# Reshaping a nanobody interface on a Terrisporobacter molybdopterin oxidoreductase

The target was a molybdopterin oxidoreductase from Terrisporobacter, or possibly a single domain of it. The site combined a strand around Ile24 and Ile25, a helical face from Glu38 to Ser45 with the loop after it, the stretch from Lys71 to Asp80, and a loop from Leu105 to Val109.

Target sequence: MKKIFTCIICPNGCEVEVELKNNIIDNIEGATCKKGKEYVIQEISNPQRNIATSVKVLNGDLDIVSVRLNKSISKSMIFDVMKEIKTLEVKAPVKIGDIIKSNILNLDVDVIATKNIDSI

Starting nanobody: EVQLVESGGGLVQAGGSLRLFCAASGFLFRGYAMAWLRQAPGKRREWVALIGDNGIALYADSVKDRFTISRDNAKNTVSLQMNSLKPEDTAIYFCAREHGDDPDLWGQGTQVTVSS

Predicted complex (target, then binder):
Amino acid sequence: MKKIFTCIICPNGCEVEVELKNNIIDNIEGATCKKGKEYVIQEISNPQRNIATSVKVLNGDLDIVSVRLNKSISKSMIFDVMKEIKTLEVKAPVKIGDIIKSNILNLDVDVIATKNIDSI
Amino acid sequence: EVQLVESGGGLVQAGGSLRLFCAASGFLFRGYAMAWLRQAPGKRREWVALIGDNGIALYADSVKDRFTISRDNAKNTVSLQMNSLKPEDTAIYFCAREHGDDPDLWGQGTQVTVSS
């Protein structure tokens, strides 16, 4: 099976063709640089995504606070992580960098605040 | 505690086979890509095989068609089946957890020695 990717690492926008046989990457053609090849390998075998969202705030001057993960996660885990984040609440005050949830879903990844929220 | 522990190394005759195992603990194993790397005496550590969290694998050219990486998400293990072993496969083999394009966790390694 062949898949074609457009590399986004540099302005060249190389088209990279990947051949898969029995879930093994058999051939990679079209990459003009090492970083482009690594990008395509990661996107095929272990696509990574970041999450930025919001969490409910109790007794704050705003009802929600922006949060993000401190590391990317596998794309396959996005739905489960979002479901878990939806259950979170935090009491004001909130400071930028506060860990809202440590080690979410045992992924060795933290949910951290990206905004200050004062208490009322 | 987050850790990786390799096992299954040993001494084997050229042409023989060996199976390495890596046990992961302290994190959600199924959410991570895993790799095997090796380091021969006096050489830099080199990657050997990668397996994504989706089971898609990639091999170094030097081991392609001889080595097979696999994972068991129920047992939190990754393994490396090594067939048709050659003396140049002699190295310490390391299990690694990948995060992005770089490993962020390593095991202690297991010695593989292939005699001629």
């Amino acid at each position: 099976m062949k898949k074609i990717f457009t590399c986004i690492i540099c302005p060249n926008g190389c088209e990279v063709e990947v051949e898969l046989k029995n879930n093994i990457i058999d051939n990679i053609e079209g990459a003009t640089c090492k970083k482009g090849k690594e990008y395509v390998i990661q996107e095929i075998s272990n696509p990574q995504r970041n999450i930025a969202t919001s969490v409910k705030v109790l007794n704050g001057d705003l009802d929600i606070v922006s949060v993000r993960l401190n590391k990317s996660i596998s794309k396959s885990m996005i739905f489960d992580v979002m479901k878990e984040i939806k259950t979170l609440e935090v009491k004001a005050p909130v400071k930028i960098g506060d860990i809202i949830k440590s080690n979410i879903l045992n992924l060795d990844v933290d949910v951290i605040a990206t905004k200050n929220i004062d208490s009322i | 505690e987050v850790q990786l522990v390799e096992s299954g190394g040993g001494l084997v005759q050229a042409g023989g086979s060996l199976r390495l195992f890596c046990a992961a603990s302290g994190f959600l194993f199924r959410g991570y890509a895993m790799a095997w790397l090796r380091q021969a005496p006096g050489k830099r550590r080199e990657w050997v095989a990668l397996i994504g969290d989706n089971g898609i694998a990639l091999y170094a050219d030097s081991v392609k068609d001889r080595f097979t990486i696999s994972r068991d998400n129920a047992k939190n293990t990754v393994s490396l089946q090594m067939n048709s072993l050659k003396p140049e496969d002699t190295a310490i083999y390391f299990c690694a957890r990948e995060h992005g394009d770089d490993p962020d966790l390593w095991g202690q390694g297991t010695q593989v020695t292939v005699s001629s």

Residues are numbered sequentially along each chain, not by an antibody scheme. All structures and binding effects described here were computed, not measured.

In the starting model, the nanobody's CDR1 lay against target Met77 and Leu107, while CDR2 paired with the strand and reached the end of the helical face. CDR3 touched target Gln42, Lys71, Ser72 and Asp108. Each step made substitutions in the template, meaning the best nanobody so far, and was judged against it.

## Phe27Asn/Asn54Trp/Asp101Thr

Phe27Asn/Asn54Trp/Asp101Thr was predicted to bind worse than the starting template. In CDR2, Asn54 had hydrogen-bonded to the backbone of target Ile44 and rested against Ser45; tryptophan gave up both for contact with target Ser76. Position 27 stayed peripheral, but its CDR1 neighbor Leu28 lost its hold on target Met77, Asn106 and Leu107. These losses probably outweighed any benefit from Thr101 removing a negative charge beside target Glu38.

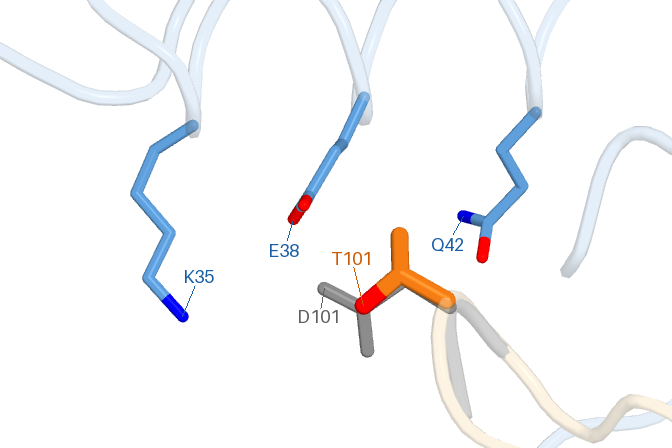
Asp101Thr near target Lys35, Glu38 and Gln42, with the old side chain gray, the new one orange and target residues blue. Only one of the repeated predictions is pictured each time, with dashes for its possible hydrogen bonds; a bond that most other predictions lack is treated as absent in the text.

## Arg30Gln/Ala57Asn/Arg97Lys

The calculation strongly disfavored Arg30Gln/Ala57Asn/Arg97Lys. In CDR3, Arg97 had formed a salt bridge with target Asp108, whereas the shorter lysine found no lasting partner despite its identical charge. Gln30 lost a glancing contact with target Met77, and Asn57 kept the backbone pairing with the strand. The missing bridge was the likeliest cause, though it was not tested separately.

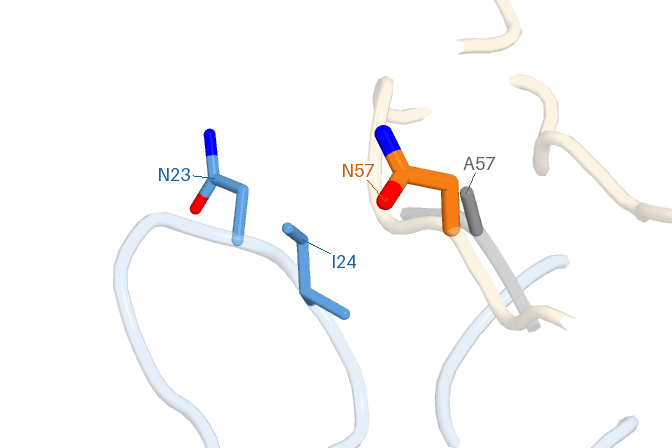
Ala57Asn beside target Asn23 and Ile24.

## Asp53Glu/Leu58Gln/Asp101Glu

With Asp53Glu/Leu58Gln/Asp101Glu, the modelled interaction got weaker. All three positions kept their partners, so the contacts offered no direct explanation. Possibly the polar Gln58 sat poorly against target Ile25 and Ile41, or the longer Glu53 strained to keep its bonds to target Ser74 and Ser76.

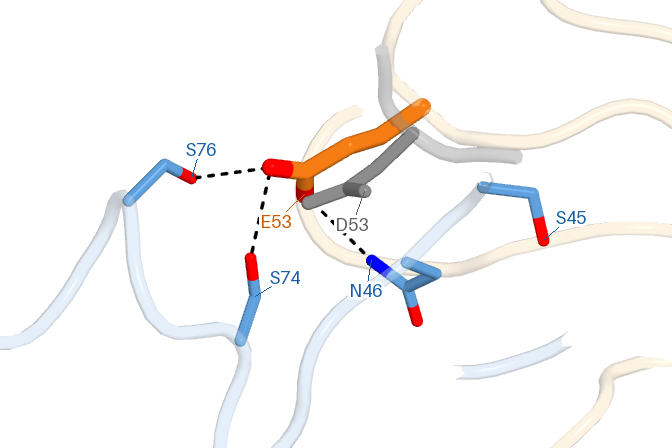
Asp53Glu among target Ser45, Asn46, Ser74 and Ser76.

## Gly31Ala

Gly31Ala was favored by the calculation and became the template. This CDR1 glycine had only grazed target Ser74 and Met77, and the added methyl group settled against the methionine. As the sole substitution it earned the credit, plausibly by covering a little more hydrophobic surface.

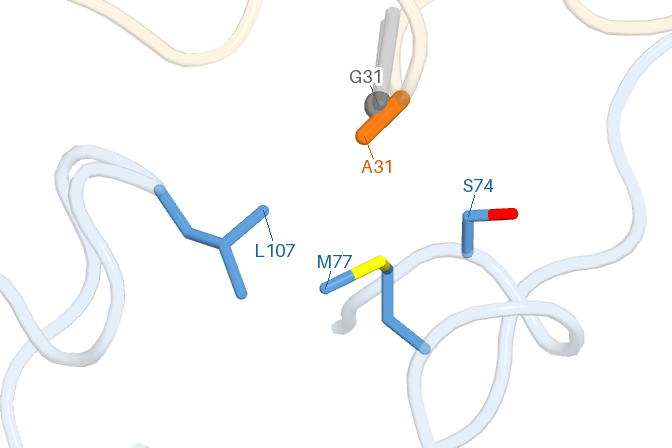
Gly31Ala with target Ser74, Met77 and Leu107.

## Ala31Asp/Gly55Pro/Leu58Arg

Ala31Asp/Gly55Pro/Leu58Arg was predicted to bind far worse. The nanobody could no longer be placed reliably, leaving only the old contacts to reason from. Ala31 had faced target Met77, and Leu58 target Ile25 and Ile41, so both new charges were directed at nonpolar surfaces. Proline might also have distorted CDR2 where glycine had allowed freedom.

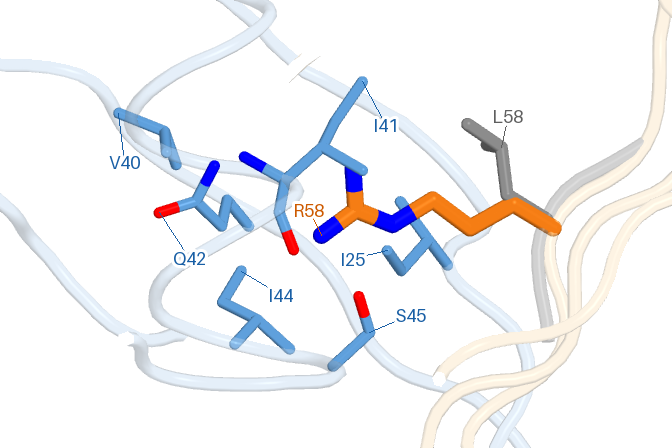
Leu58Arg, laid onto the earlier design's pose, with target Ile25, Ile41, Ile44 and Ser45.

## Asp101Leu

Asp101Leu left predicted binding about the same and was not kept. It replaced a CDR3 carboxylate near the like-charged target Glu38 with a side chain lying along Glu38, Ile41 and Gln42. That looked like better chemistry, and the contacts did not explain why it brought no clear gain.

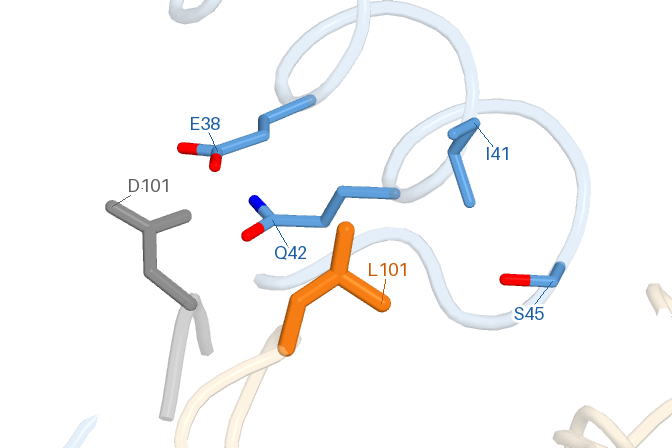
Asp101Leu beside target Glu38, Ile41, Gln42 and Ser45.

## Ala31Met/Leu58Ile/Tyr59Ser

The modelled interaction became much weaker with Ala31Met/Leu58Ile/Tyr59Ser. The ring of Tyr59 had covered target Ile24, which serine no longer reached. Met31 touched target Met77 and Leu107 but may have displaced binder Leu28, which lost its own contact with the methionine. Ile58 kept leucine's partners. Uncovering the strand and crowding CDR1 were both plausible causes.

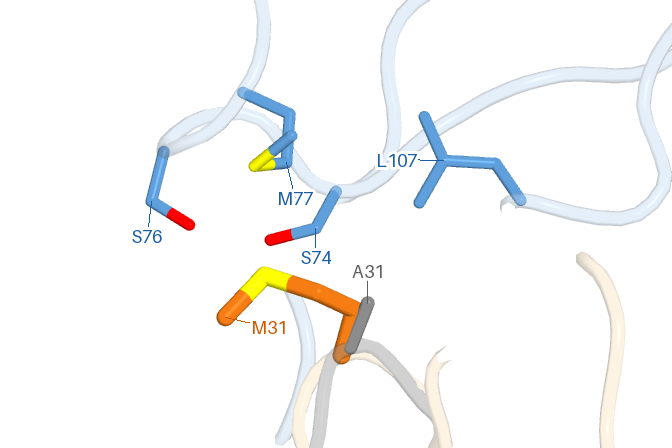
Ala31Met with target Ser74, Ser76, Met77 and Leu107.

## Gly52Arg

Gly52Arg alone was heavily disfavored by the calculation, and no dependable model of the complex emerged. The glycine had sat just within reach of target Ser45, where CDR2 approached the end of the helix. Most likely there was no room for arginine.

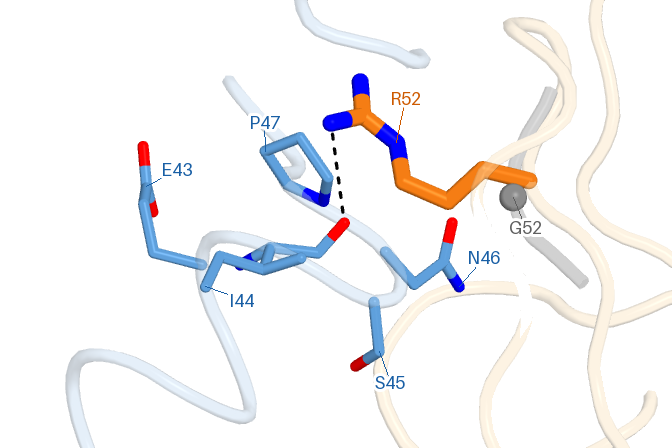
Gly52Arg with the target segment from Glu43 to Pro47.

## Leu28Thr/Ala57Ile/Asp101Leu

Leu28Thr/Ala57Ile/Asp101Leu was predicted to bind better, and all three substitutions joined Ala31 in the template. Thr28 preserved leucine's contacts and added a hydrogen bond to the backbone of target Leu105. Ile57 kept the main-chain bonds to target Asn23 and Ile25 while laying its side chain over Ile24; β-branched residues generally suit such strand pairing. Leu101 met target Ile41 and Gln42.

Elsewhere, binder Arg30 gained contact with target Met77 and a salt bridge to Asp80, and binder Ile56 reached target Asn23. Since Asp101Leu had been neutral alone, the other two substitutions were the likelier contributors, but their shares could not be separated.

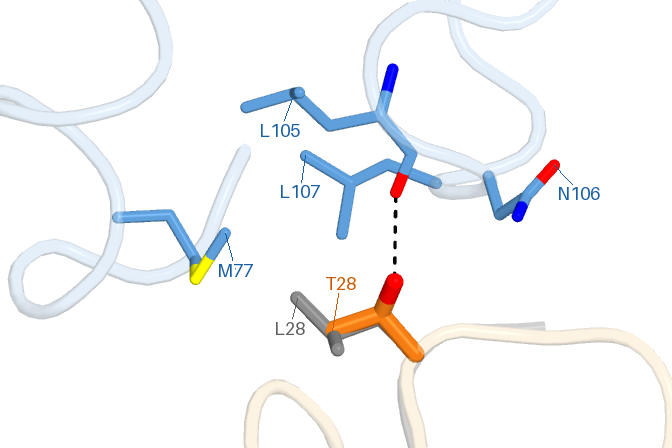
Leu28Thr with target Met77, Leu105, Asn106 and Leu107.

## Arg30Tyr/Tyr32Glu/Asp53Asn

Against the new template, Arg30Tyr/Tyr32Glu/Asp53Asn weakened the modelled interaction. Tyr30 still touched target Met77 but could not form the salt bridge to Asp80. Glu32 lost tyrosine's close fit against target Leu107 and the hydrogen bond to its backbone. Asn53 kept most of aspartate's network but dropped target Ser76. Any of these losses could have contributed.

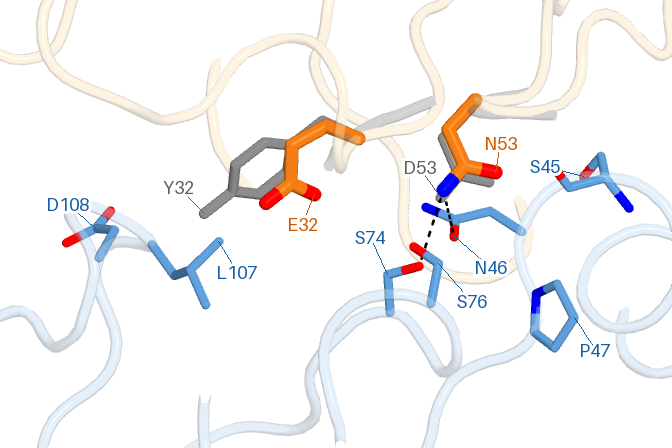
Asp53Asn and Tyr32Glu with target Asn46, Ser74, Ser76 and Leu107.

## Thr28Pro/Ala31Pro/Tyr59Asp

The calculation was largely indifferent to Thr28Pro/Ala31Pro/Tyr59Asp, so the template stood. Pro28, with neither a hydroxyl nor an amide hydrogen, lost the bonds to target Leu105 and Asn106. Asp59 only skimmed target Ile24, and binder Arg30 lost its salt bridge. Pro31 stayed on target Met77 and gained a backbone hydrogen bond to Asn46, but this hardly explained why so many losses were tolerated.

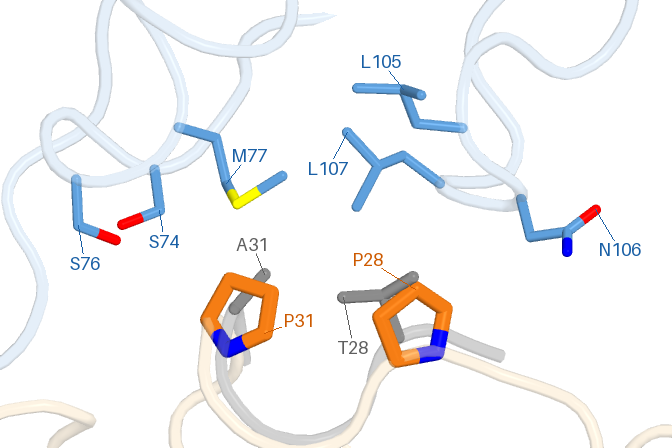
Thr28Pro and Ala31Pro with target Met77, Leu105, Asn106 and Leu107.

## Asp53Leu

Asp53Leu was predicted to bind worse. Aspartate had hydrogen-bonded to target Asn46, Ser74 and Ser76, while its backbone paired with that of Ser45. Leucine, similar in shape but nonpolar, made only marginal contact with them. This pointed to a need for hydrogen-bonding groups in this polar pocket.

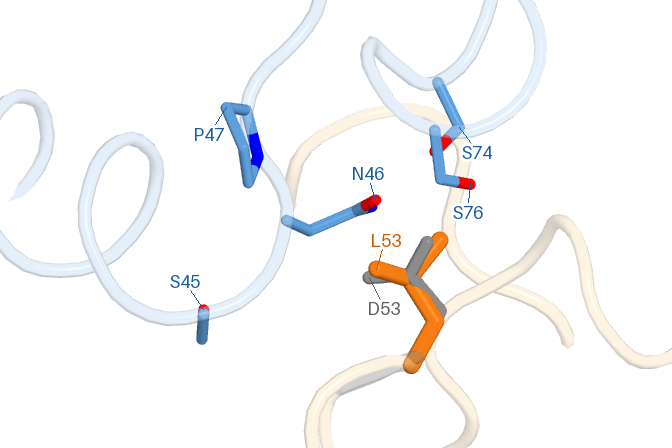
Asp53Leu among target Ser45, Asn46, Ser74 and Ser76.

## Phe27Leu/His99Val/Gly100Tyr

Phe27Leu/His99Val/Gly100Tyr was disfavored by the calculation. His99 had leaned on target Lys71 and hydrogen-bonded to the backbone of Ser72, and valine did neither. Tyr100 made its own bond to target Ser72, apparently without compensating. Position 27 remained at the rim, although an effect within the nanobody could not be excluded.

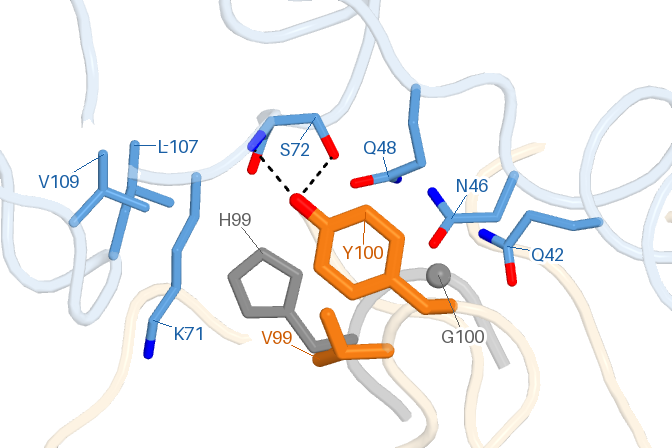
Gly100Tyr and His99Val with target Gln42, Gln48, Lys71 and Ser72.

## Tyr32Thr/Gly55Asp/Ile56Asn

Tyr32Thr/Gly55Asp/Ile56Asn gave a weaker modelled interaction. Ile56 had nestled among target Leu20, Asn23, Ile25, Ile44 and Ser45. Asparagine covered less of this largely hydrophobic patch, though it bonded to the Ile44 backbone. Thr32 lost target Leu107 altogether, while Asp55 stayed peripheral. Reduced nonpolar contact at positions 32 and 56 was the simplest reading.

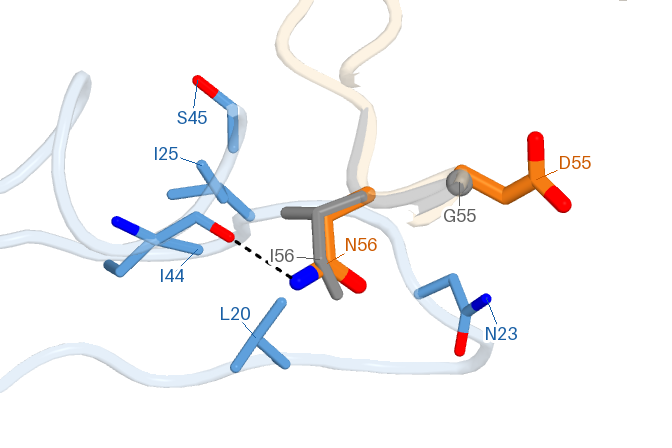
Ile56Asn and Gly55Asp with target Leu20, Asn23, Ile25, Ile44 and Ser45.

## Asp53Thr/Gly100Ser/Asp104Lys

Predicted binding worsened with Asp53Thr/Gly100Ser/Asp104Lys. Thr53 held on to target Ser45 and Asn46 but no longer bonded to Ser74 or Ser76, and binder Tyr32, Ala33 and His99 each lost some contact. Positions 100 and 104 scarcely engaged the target before or after, so suspicion fell mainly on position 53.

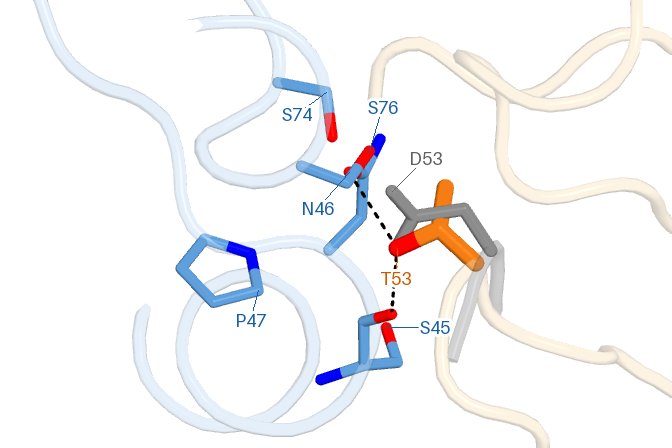
Asp53Thr among target Ser45, Asn46, Ser74 and Ser76.

## Gly52Ser

The calculation disfavored Gly52Ser. Serine made a new hydrogen bond to the backbone of target Ser45, but binder Asp53 lost its own bonds to that backbone and to target Asn46. Together with the arginine result, this suggested that even a small side chain here disturbed the seating of CDR2.

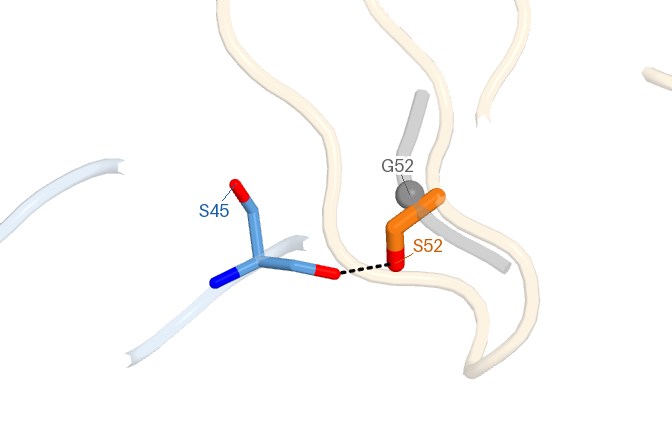
Gly52Ser beside target Ser45.

## Gly100Leu

With Gly100Leu, the modelled interaction was essentially unchanged, and the template was retained. Leucine rested against target Gln42 and Gln48, which glycine had merely brushed. Covering these flexible polar side chains with a hydrophobic group presumably offered little.

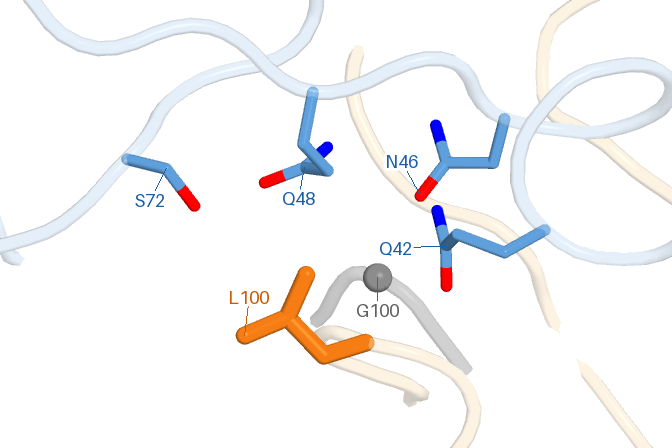
Gly100Leu with target Gln42, Asn46, Gln48 and Ser72.

## Asp102Arg

Asp102Arg was predicted to bind about as well as the template and was not adopted. Neither residue made a persistent contact with the target, consistent with a CDR3 position whose charge mattered little.

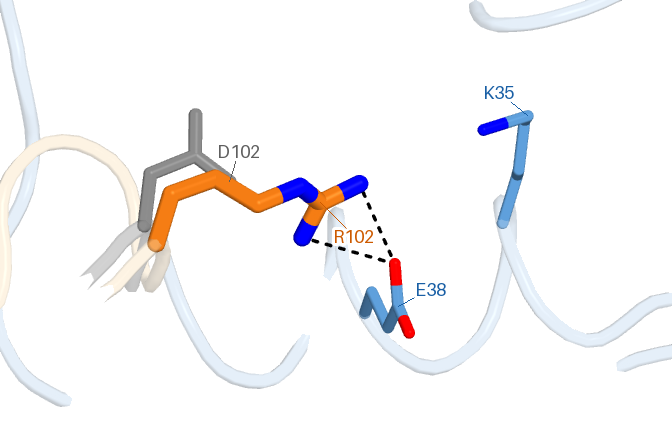
Asp102Arg with target Lys35 and Glu38.

## The final design and what the target wants

The best design carried Leu28Thr/Gly31Ala/Ala57Ile/Asp101Leu. It was predicted to bind better than the starting nanobody, and its interface was modelled with confidence.

Final nanobody: EVQLVESGGGLVQAGGSLRLFCAASGFTFRAYAMAWLRQAPGKRREWVALIGDNGIILYADSVKDRFTISRDNAKNTVSLQMNSLKPEDTAIYFCAREHGLDPDLWGQGTQVTVSS

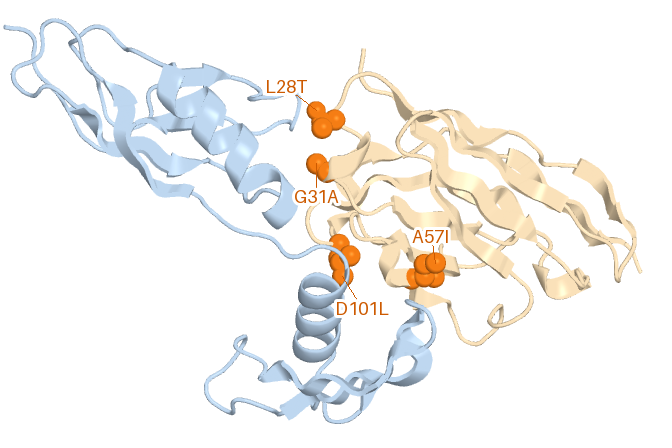
The final complex, with the target pale blue, the nanobody pale orange and the side chains that differ from the start as orange spheres.

The predictions favored a closely seated CDR2. The clearest evidence, from single substitutions, was for glycine at binder position 52 and aspartate at 53, the latter bonding to target Asn46, Ser74 and Ser76. Combined substitutions suggested keeping Asn54 for its bond to the helix end, and hydrophobic Ile56, Ile57 and Leu58 over target Ile24, Ile25, Ile41 and Ile44. Binder Tyr59 extended that cover, although one variant lost it without a net predicted penalty.

In CDR1, the calculation preferred alanine to glycine at 31, against target Met77. Less directly, it supported Thr28 and Tyr32 along the target loop around Leu107, though proline at 28 was tolerated in combination. In CDR3, it pointed to Arg97 for target Asp108 and His99 for target Lys71 and Ser72, while single substitutions at binder positions 100 to 102 made little difference.

The predictions argued against a side chain at 52, a nonpolar residue at 53, and probably charged or polar groups at 31, 56 and 58. They favored modest additions that left the existing hydrogen bonds in place.